Client: The target is a metazoan cullin neddylation domain-containing protein: GVKIQTVAAKGESEPERKETRNKVDEDRRHEIEAALVRIMKARKRMPHNLLVSDVTLQLKSRFLPSPVFIKKRIEGLIEREYLARTPEDRKIYIYLA

The starting design is a 74-residue minibinder: PPFSEKEQALANAAAAIWNAIDEIEDSDDYGDDDDDEDDEEIERLFARFQELYQYFRDNGLDDVFDAALEEARQ

This is the structural model for those sequences.
């Protein structure tokens, strides 16, 4: 038999609104992550608050990123092993290549 | 000294803001809650920090600013 793929997105009236916002947030996530990688690749080692400030400066002509969102992006990059926290100071990040 | 007494005072203010942000973000319950008060406080503190950071960057003093902040983390 042929496997028929039906509409899985049932009851998505609220998720449709969230999907639109999530698409904007996802675009901004990518811009934040790209800026984070650019900065960390150049600097190799940065404290958290300075990294957040540099990302904000790079993106200010496009949008004003929230420091809360930037921290979540940093944590995602650490989980994906693009960045690491130093063992001596968890507020300092290093670039992993 | 690498910068004036005024610049040192501004860097010390930025370091105090830095530590305040860190204390909120290091809280065990931060990030797990929908606590808009903590997020709003971080955004307010960061806005002030960013103004100071911008001042040092505009005046070509970002290296000395970084050094003052590194000292304040001690």
């Amino acid at each position: 038999g042929v496997k028929i793929q039906t509409v899985a997105a049932k009851g998505e009236s609220e998720p449709e609104r969230k999907e639109t916002r999530n698409k904007v947030d996802e675009d901004r996530r990518h811009e934040i992550e790209a800026a984070l990688v650019r900065i960390m690749k150049a600097r190799k080692r940065m404290p958290h608050n300075l990294l957040v400030s540099d990302v904000t400066l790079q993106l200010k002509s496009r949008f004003l990123p929230s420091p809360v969102f930037i921290k979540k992006r940093i944590e995602g990059l650490i989980e994906r092993e693009y960045l690491a926290r130093t063992p001596e100071d968890r507020k300092i990040y290093i670039y992993l290549a | 000294p690498p910068f004036s007494e005024k610049e040192q005072a501004l860097a010390n203010a930025a370091a105090a803001i830095w530590n305040a942000i860190d204390e909120i973000e290091d809280s065990d319950d931060y990030g797990d809650d929908d606590d808009d008060e903590d997020d709003e406080e971080i955004e307010r503190l960061f806005a002030r920090f960013q103004e100071l950071y911008q001042y040092f960057r505009d005046n070509g003093l970002d290296d000395v600013f970084d050094a003052a902040l590194e000292e304040a983390r001690q």

Where does it sit?

Consultant: Mainly against a helical target surface running from His48 to Leu57, with Pro67 and Lys91 at the edges. The structures are models, and each effect on binding is a computed judgment of the interface, not a measurement. Substitutions are always in the binder, and each variant is compared with the reference, the best design so far.

Client: Take Asp39→Tyr, Ile42→Asp and Arg57→Gln. The old residues touch target Val68, Pro67 and Leu57, respectively, and Arg57 forms a salt bridge with target Asp54.

Consultant: Predicted binding is weaker, and the model cannot place the binder reliably. Putting a charge beside Pro67 or losing the salt bridge could be responsible.

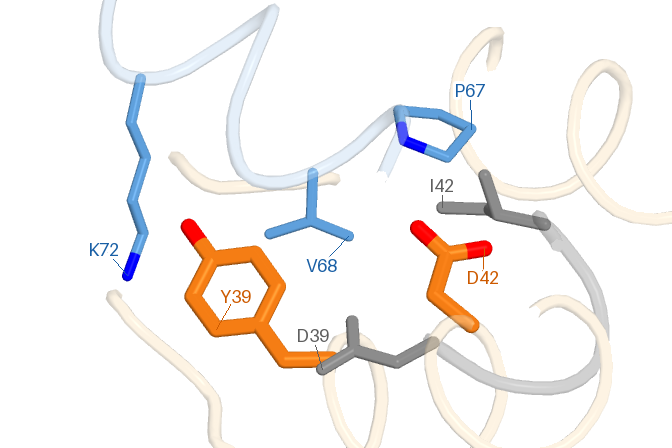
Asp39→Tyr and Ile42→Asp near target Pro67, Val68 and Lys72, with old side chains gray, new ones orange and target residues blue. Dashes in these pictures mark polar contacts in a single prediction; the discussion ignores those that don't recur across predictions.

Client: What about Phe46→Met, Arg57→Lys and Asp66→Ala? Phe46 lies against target Val52, Ser53, Thr56 and Pro67, Arg57 pairs with target Asp54, and Asp66 touches target Leu50.

Consultant: The variant scores about level, so the reference stays. Met46 meets target Asn49, Val52 and Pro67, Lys57 keeps the salt bridge, and Ala66 only grazes Leu50. Two hydrogen bonds disappear elsewhere and two salt bridges form, perhaps balancing out.

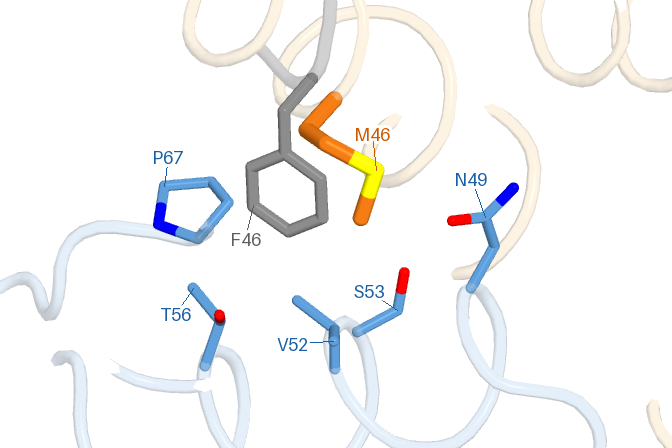
Phe46→Met beside target Asn49, Val52, Ser53, Thr56 and Pro67.

Client: And Tyr30→Met, Phe46→Ile and Tyr53→Met? Tyr30 brushes target Val68, and Phe46 covers the Val52–Pro67 patch. Tyr53 spans target Leu50, Ser53, Asp54 and Leu57, hydrogen-bonding to Asp54.

Consultant: They are predicted to impair binding severely, leaving no dependable pose. Removing two central aromatic rings together probably costs too much packing.

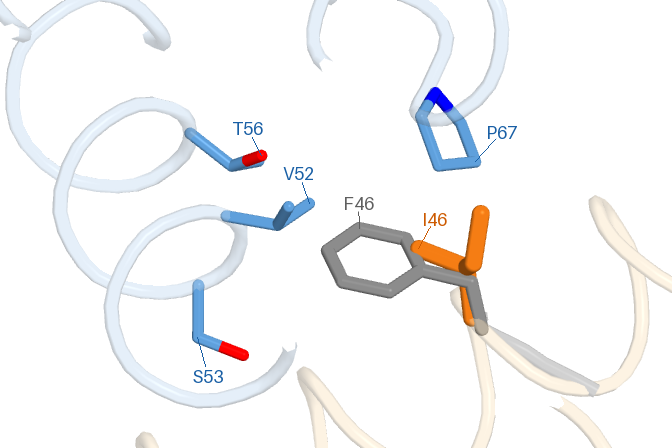
Phe46→Ile overlaid on the reference pose, near target Val52, Ser53, Thr56 and Pro67.

Client: Binder Phe49 rests on target Leu50. What does Phe49→Asp do?

Consultant: The predicted effect is neutral, and it is not kept. Asp49 hydrogen-bonds to target Ser53 while binder Trp18 picks up target Val52, which may offset the lost ring.

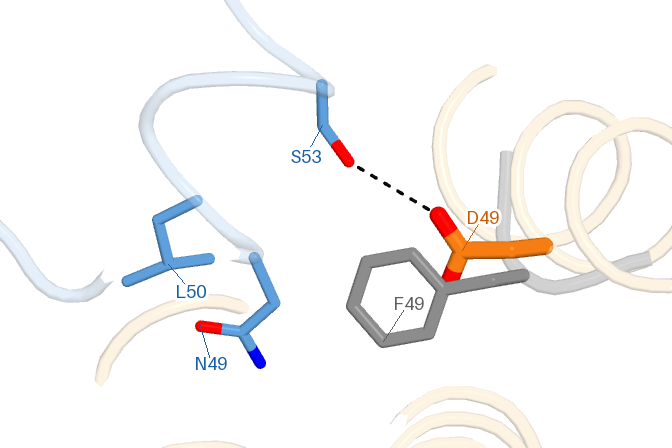
Phe49→Asp near target Asn49, Leu50 and Ser53.

Client: How about Tyr30→Glu alone, given that Tyr30 only skims target Val68?

Consultant: Predicted binding is much stronger, and this becomes the reference. Glu30 makes no lasting target contact. Binder Phe46 shifts from target Ser53 and Thr56 toward Asn49, binder Phe49 gains Ser53, and Glu25 loses its salt bridge to target Lys71. These contacts don't explain the size of the gain.

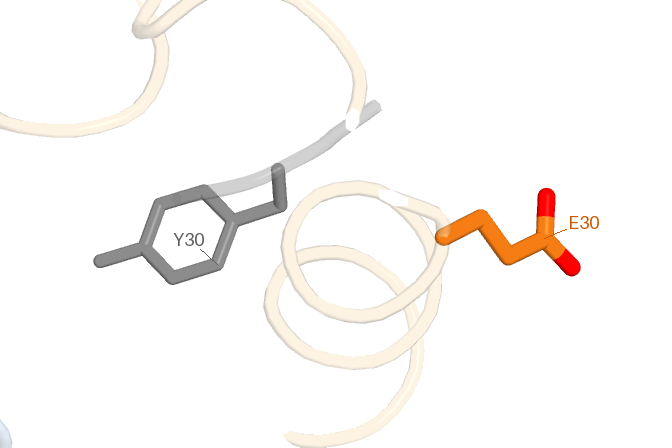
Tyr30→Glu, with the old binder overlaid on the new pose and no target residue near enough to draw.

Client: Trp18 lies across target Pro47, Asn49 and Leu50. What happens with Trp18→Asn?

Consultant: It scores far below the reference, and its placement is uncertain. With the rest of this interface unchanged, the broad indole ring seems to supply needed packing.

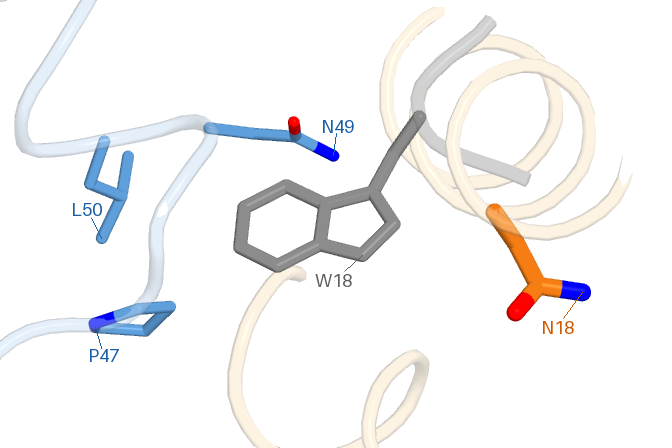
Trp18→Asn overlaid on the reference pose, beside target Pro47, Asn49 and Leu50.

Client: And Phe46→Leu? Phe46 now touches target Asn49, Val52 and Pro67.

Consultant: That is computed to be highly unfavorable. Leu46 retains only Pro67. A shorter, branched side chain apparently cannot span the patch as phenylalanine or flexible methionine can.

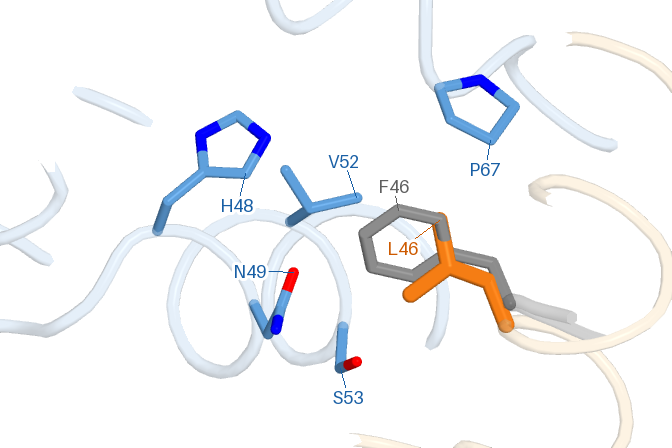
Phe46→Leu among target His48, Asn49, Val52, Ser53 and Pro67.

Client: Consider Ile21→Gly, Glu43→Lys and Arg73→Phe. The old contacts are faint: Ile21 with target Asn49, Glu43 with Ser66 and Pro67, and Arg73 with Pro47, Asp89 and Ile92.

Consultant: Predicted binding is much weaker, and the binder docks differently. Phe73 lands on target Asn49 and Ser53, Gly21 grazes His48, and Lys43 has no stable partner. The new ring may favor a competing pose, or glycine may loosen the first helix.

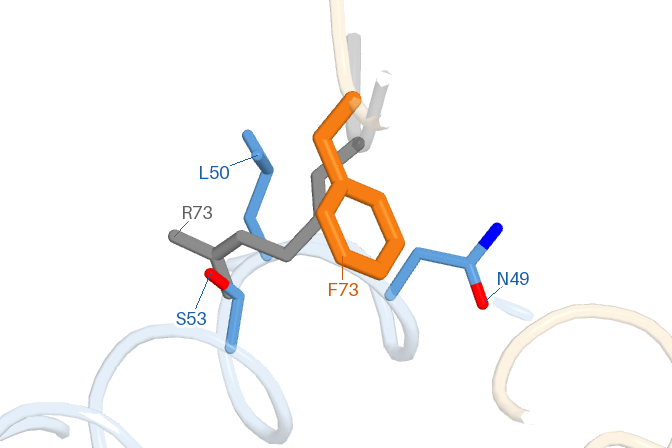
Arg73→Phe near target Asn49, Leu50 and Ser53, with the old binder overlaid on the new pose.

Client: What of Asp39→Ala, where Asp39 leans on target Val68?

Consultant: Predicted binding is essentially unchanged, so the reference stands. Ala39 hardly reaches Val68, while binder Glu43 settles against target Pro67. The aspartate seems dispensable.

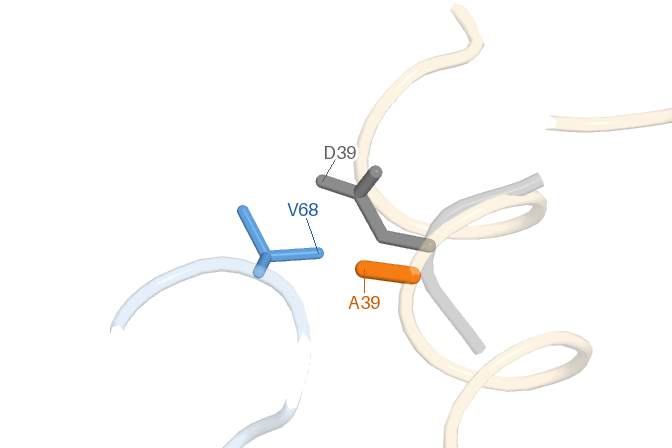
Asp39→Ala beside target Val68.

Client: Take Glu25→His, Tyr53→Lys and Arg73→Gly. Glu25 hydrogen-bonds to target His48, Tyr53 covers target Leu50, Ser53, Asp54 and Leu57, and Arg73 brushes target Pro47, Asp89 and Ile92.

Consultant: The predicted effect is strongly negative, with no credible docking. Lysine is probably a poor replacement for a ring between two leucines, although the other substitutions may contribute.

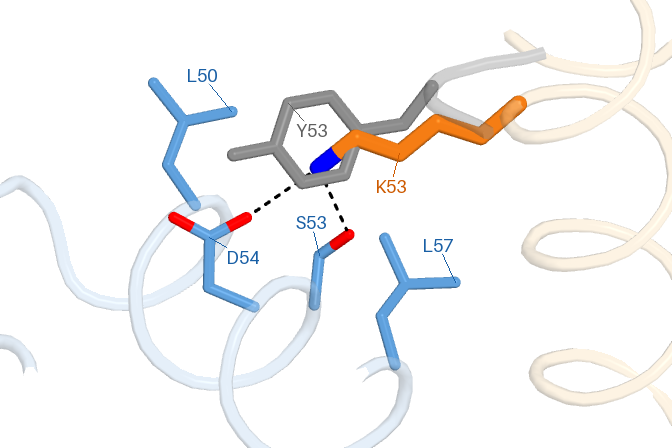
Tyr53→Lys near target Leu50, Ser53, Asp54 and Leu57.

Client: What about Trp18→Asn together with Gln50→Thr and Gln54→Gly? Trp18 covers target Pro47, Asn49 and Leu50. Gln50 hydrogen-bonds to target Ser53 and touches Thr56, while Gln54 touches target Leu57 and hydrogen-bonds to Lys60.

Consultant: This variant scores far above the reference and replaces it. Asn18 hydrogen-bonds to target Asn49. Thr50 keeps the Ser53 bond and Thr56 contact and adds Leu57, which Gly54 scarcely touches. Binder Phe49 gains target Asn49 and Phe65 gains Leu50, though Glu25 and Tyr53 lose their hydrogen bonds. Since Asn18 alone scores poorly, the smaller residues at 50 and 54 may let the binder settle in a way that suits it.

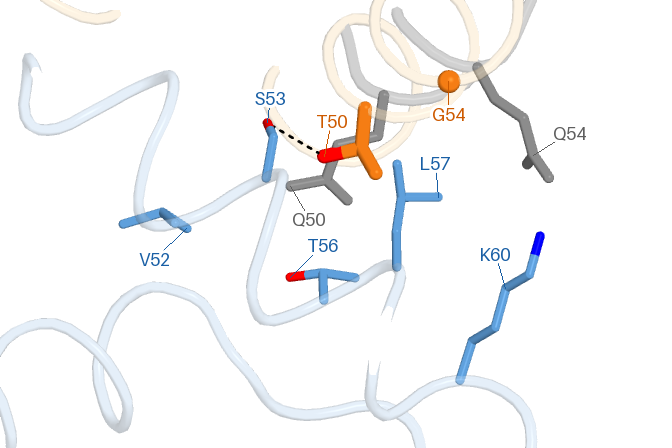
Gln50→Thr and Gln54→Gly near target Val52, Ser53, Thr56, Leu57 and Lys60.

Client: And Glu25→Lys, Asp39→Thr and Phe49→Asp? Glu25 grazes target His48 and Asn49, Asp39 grazes Val68, and Phe49 sits on Asn49 and Leu50.

Consultant: Together they are predicted to impair binding greatly, and no reliable pose emerges. Asp49 is tolerated in the starting design, so the ring may matter more without Trp18, or the other substitutions may be at fault.

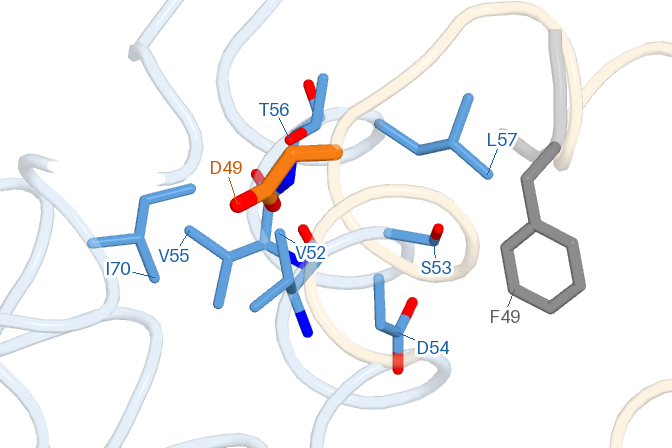
Phe49→Asp overlaid on the reference pose, near target Val52, Ser53, Asp54, Thr56 and Leu57.

Client: How do Asn18→Ser, Asp22→Ser and Phe65→Val fare? Asn18 and Asp22 hydrogen-bond to target Asn49, Asp22 also touches Lys91, and Phe65 rests on Leu50.

Consultant: Predicted binding is much weaker. Both serines still bond to Asn49, but Val65 falls short of target Leu50, which binder Leu69 now touches. Binder Tyr53 also loses target Ser53 and Asp54. Reduced packing is the likelier cause.

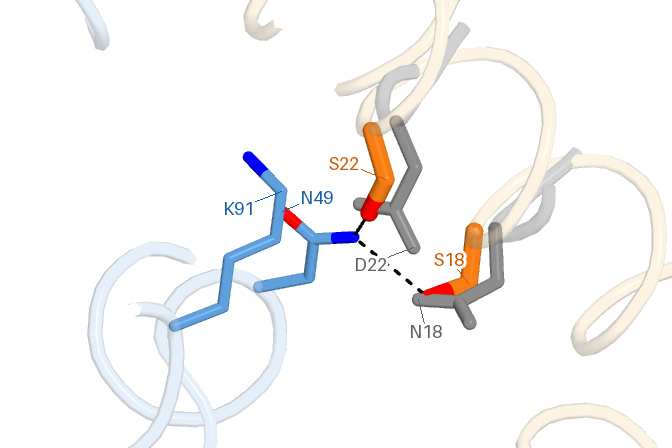
Asn18→Ser and Asp22→Ser beside target Asn49 and Lys91.

Client: Consider Asn18→Trp, Ala20→Arg and Val64→Ala. Only Asn18 has a steady target contact, its bond to Asn49.

Consultant: The combination is computed to be very unfavorable. Trp18 regains target Pro47, Asn49 and Leu50, but the hydrogen bond goes and binder Phe65 leaves Leu50. Tryptophan may crowd this arrangement, while Arg20 and Ala64, both off the interface, could affect the fold.

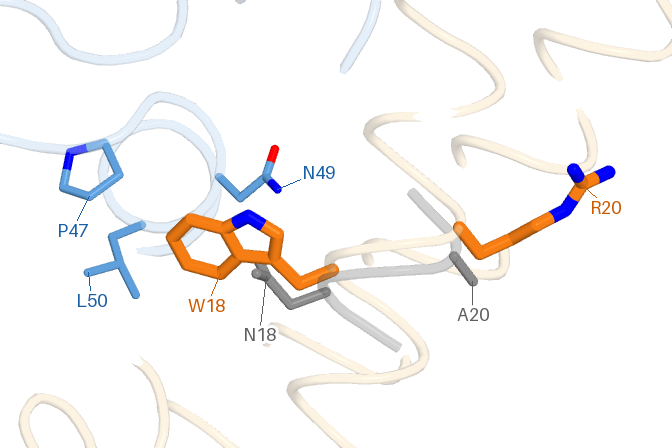
Asn18→Trp and Ala20→Arg, with target Pro47, Asn49 and Leu50.

Client: And Asn18→Phe alone, replacing that same partner of target Asn49?

Consultant: It scores below the reference. Phe18 packs against target Pro47 and Asn49, with a backbone hydrogen bond to the latter. In this setting, a side-chain amide seems to suit Asn49 better than a ring does.

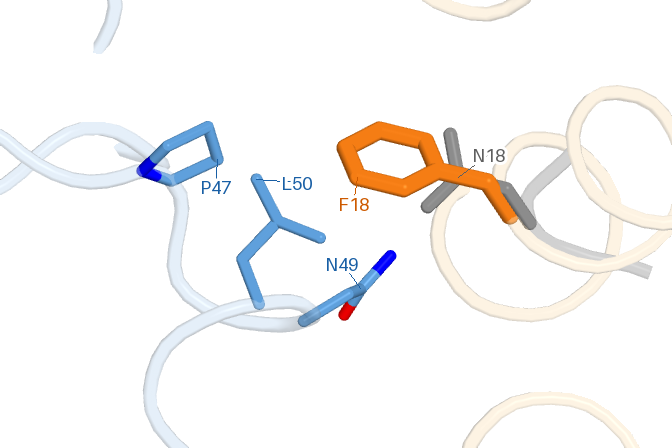
Asn18→Phe beside target Pro47, Asn49 and Leu50.

Client: What about Asp22→Val, Phe49→Leu and Phe65→Leu? Asp22 bonds to target Asn49 and touches Lys91. Both phenylalanines contact target Leu50, and Phe49 also meets Asn49.

Consultant: The predicted effect is sharply negative. Val22 loses the hydrogen bond, Leu49 keeps only Asn49, and Leu65 has no steady contact. Binder Leu69 reaches target Leu50 and Tyr53 bonds to Asp54 again, but that apparently cannot make up for the losses.

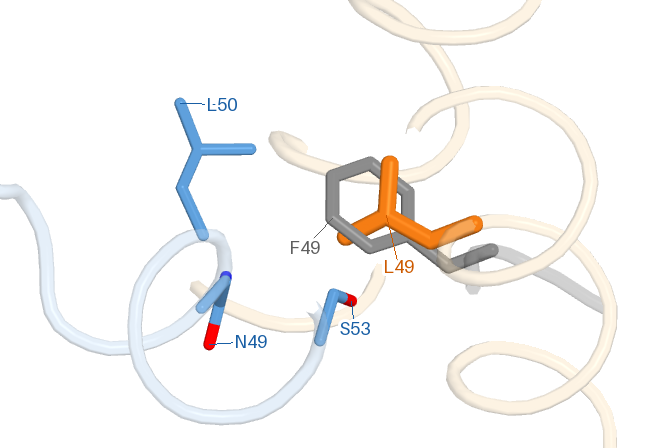
Phe49→Leu near target Asn49, Leu50 and Ser53.

Client: Which design is best overall?

Consultant: The one carrying Trp18→Asn, Tyr30→Glu, Gln50→Thr and Gln54→Gly, which scores far above the start and has a confidently modelled interface: PPFSEKEQALANAAAAINNAIDEIEDSDDEGDDDDDEDDEEIERLFARFTELYGYFRDNGLDDVFDAALEEARQ

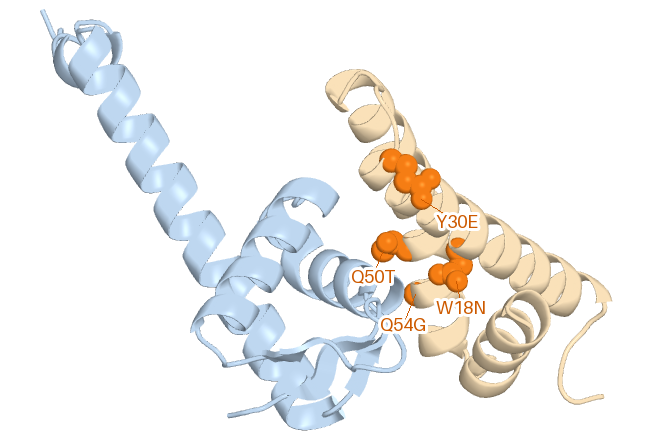
The final complex, with the target pale blue, the binder pale orange and side chains that differ from the start as orange spheres.

Client: So what does this target want from a binder?

Consultant: The predictions favor an aromatic core: binder Phe46 spanning target Asn49, Val52 and Pro67, with Phe49, Tyr53 and Phe65 around target Leu50. The best-supported is Phe46, since the others mostly change in combinations.

Around that core, they favor binder Asn18 and Asp22 hydrogen-bonding to target Asn49, and Thr50 bonding to Ser53, with Asn18 favorable only alongside Thr50 and Gly54. The best design also retains salt bridges from binder Asp26 to target Lys91 and from Arg57 to target Asp54. Glutamate is preferred over tyrosine at 30, despite making no steady contact.

They argue against branched side chains at 46, a ring at 18 once Thr50 and Gly54 are present, and removing several core rings at once.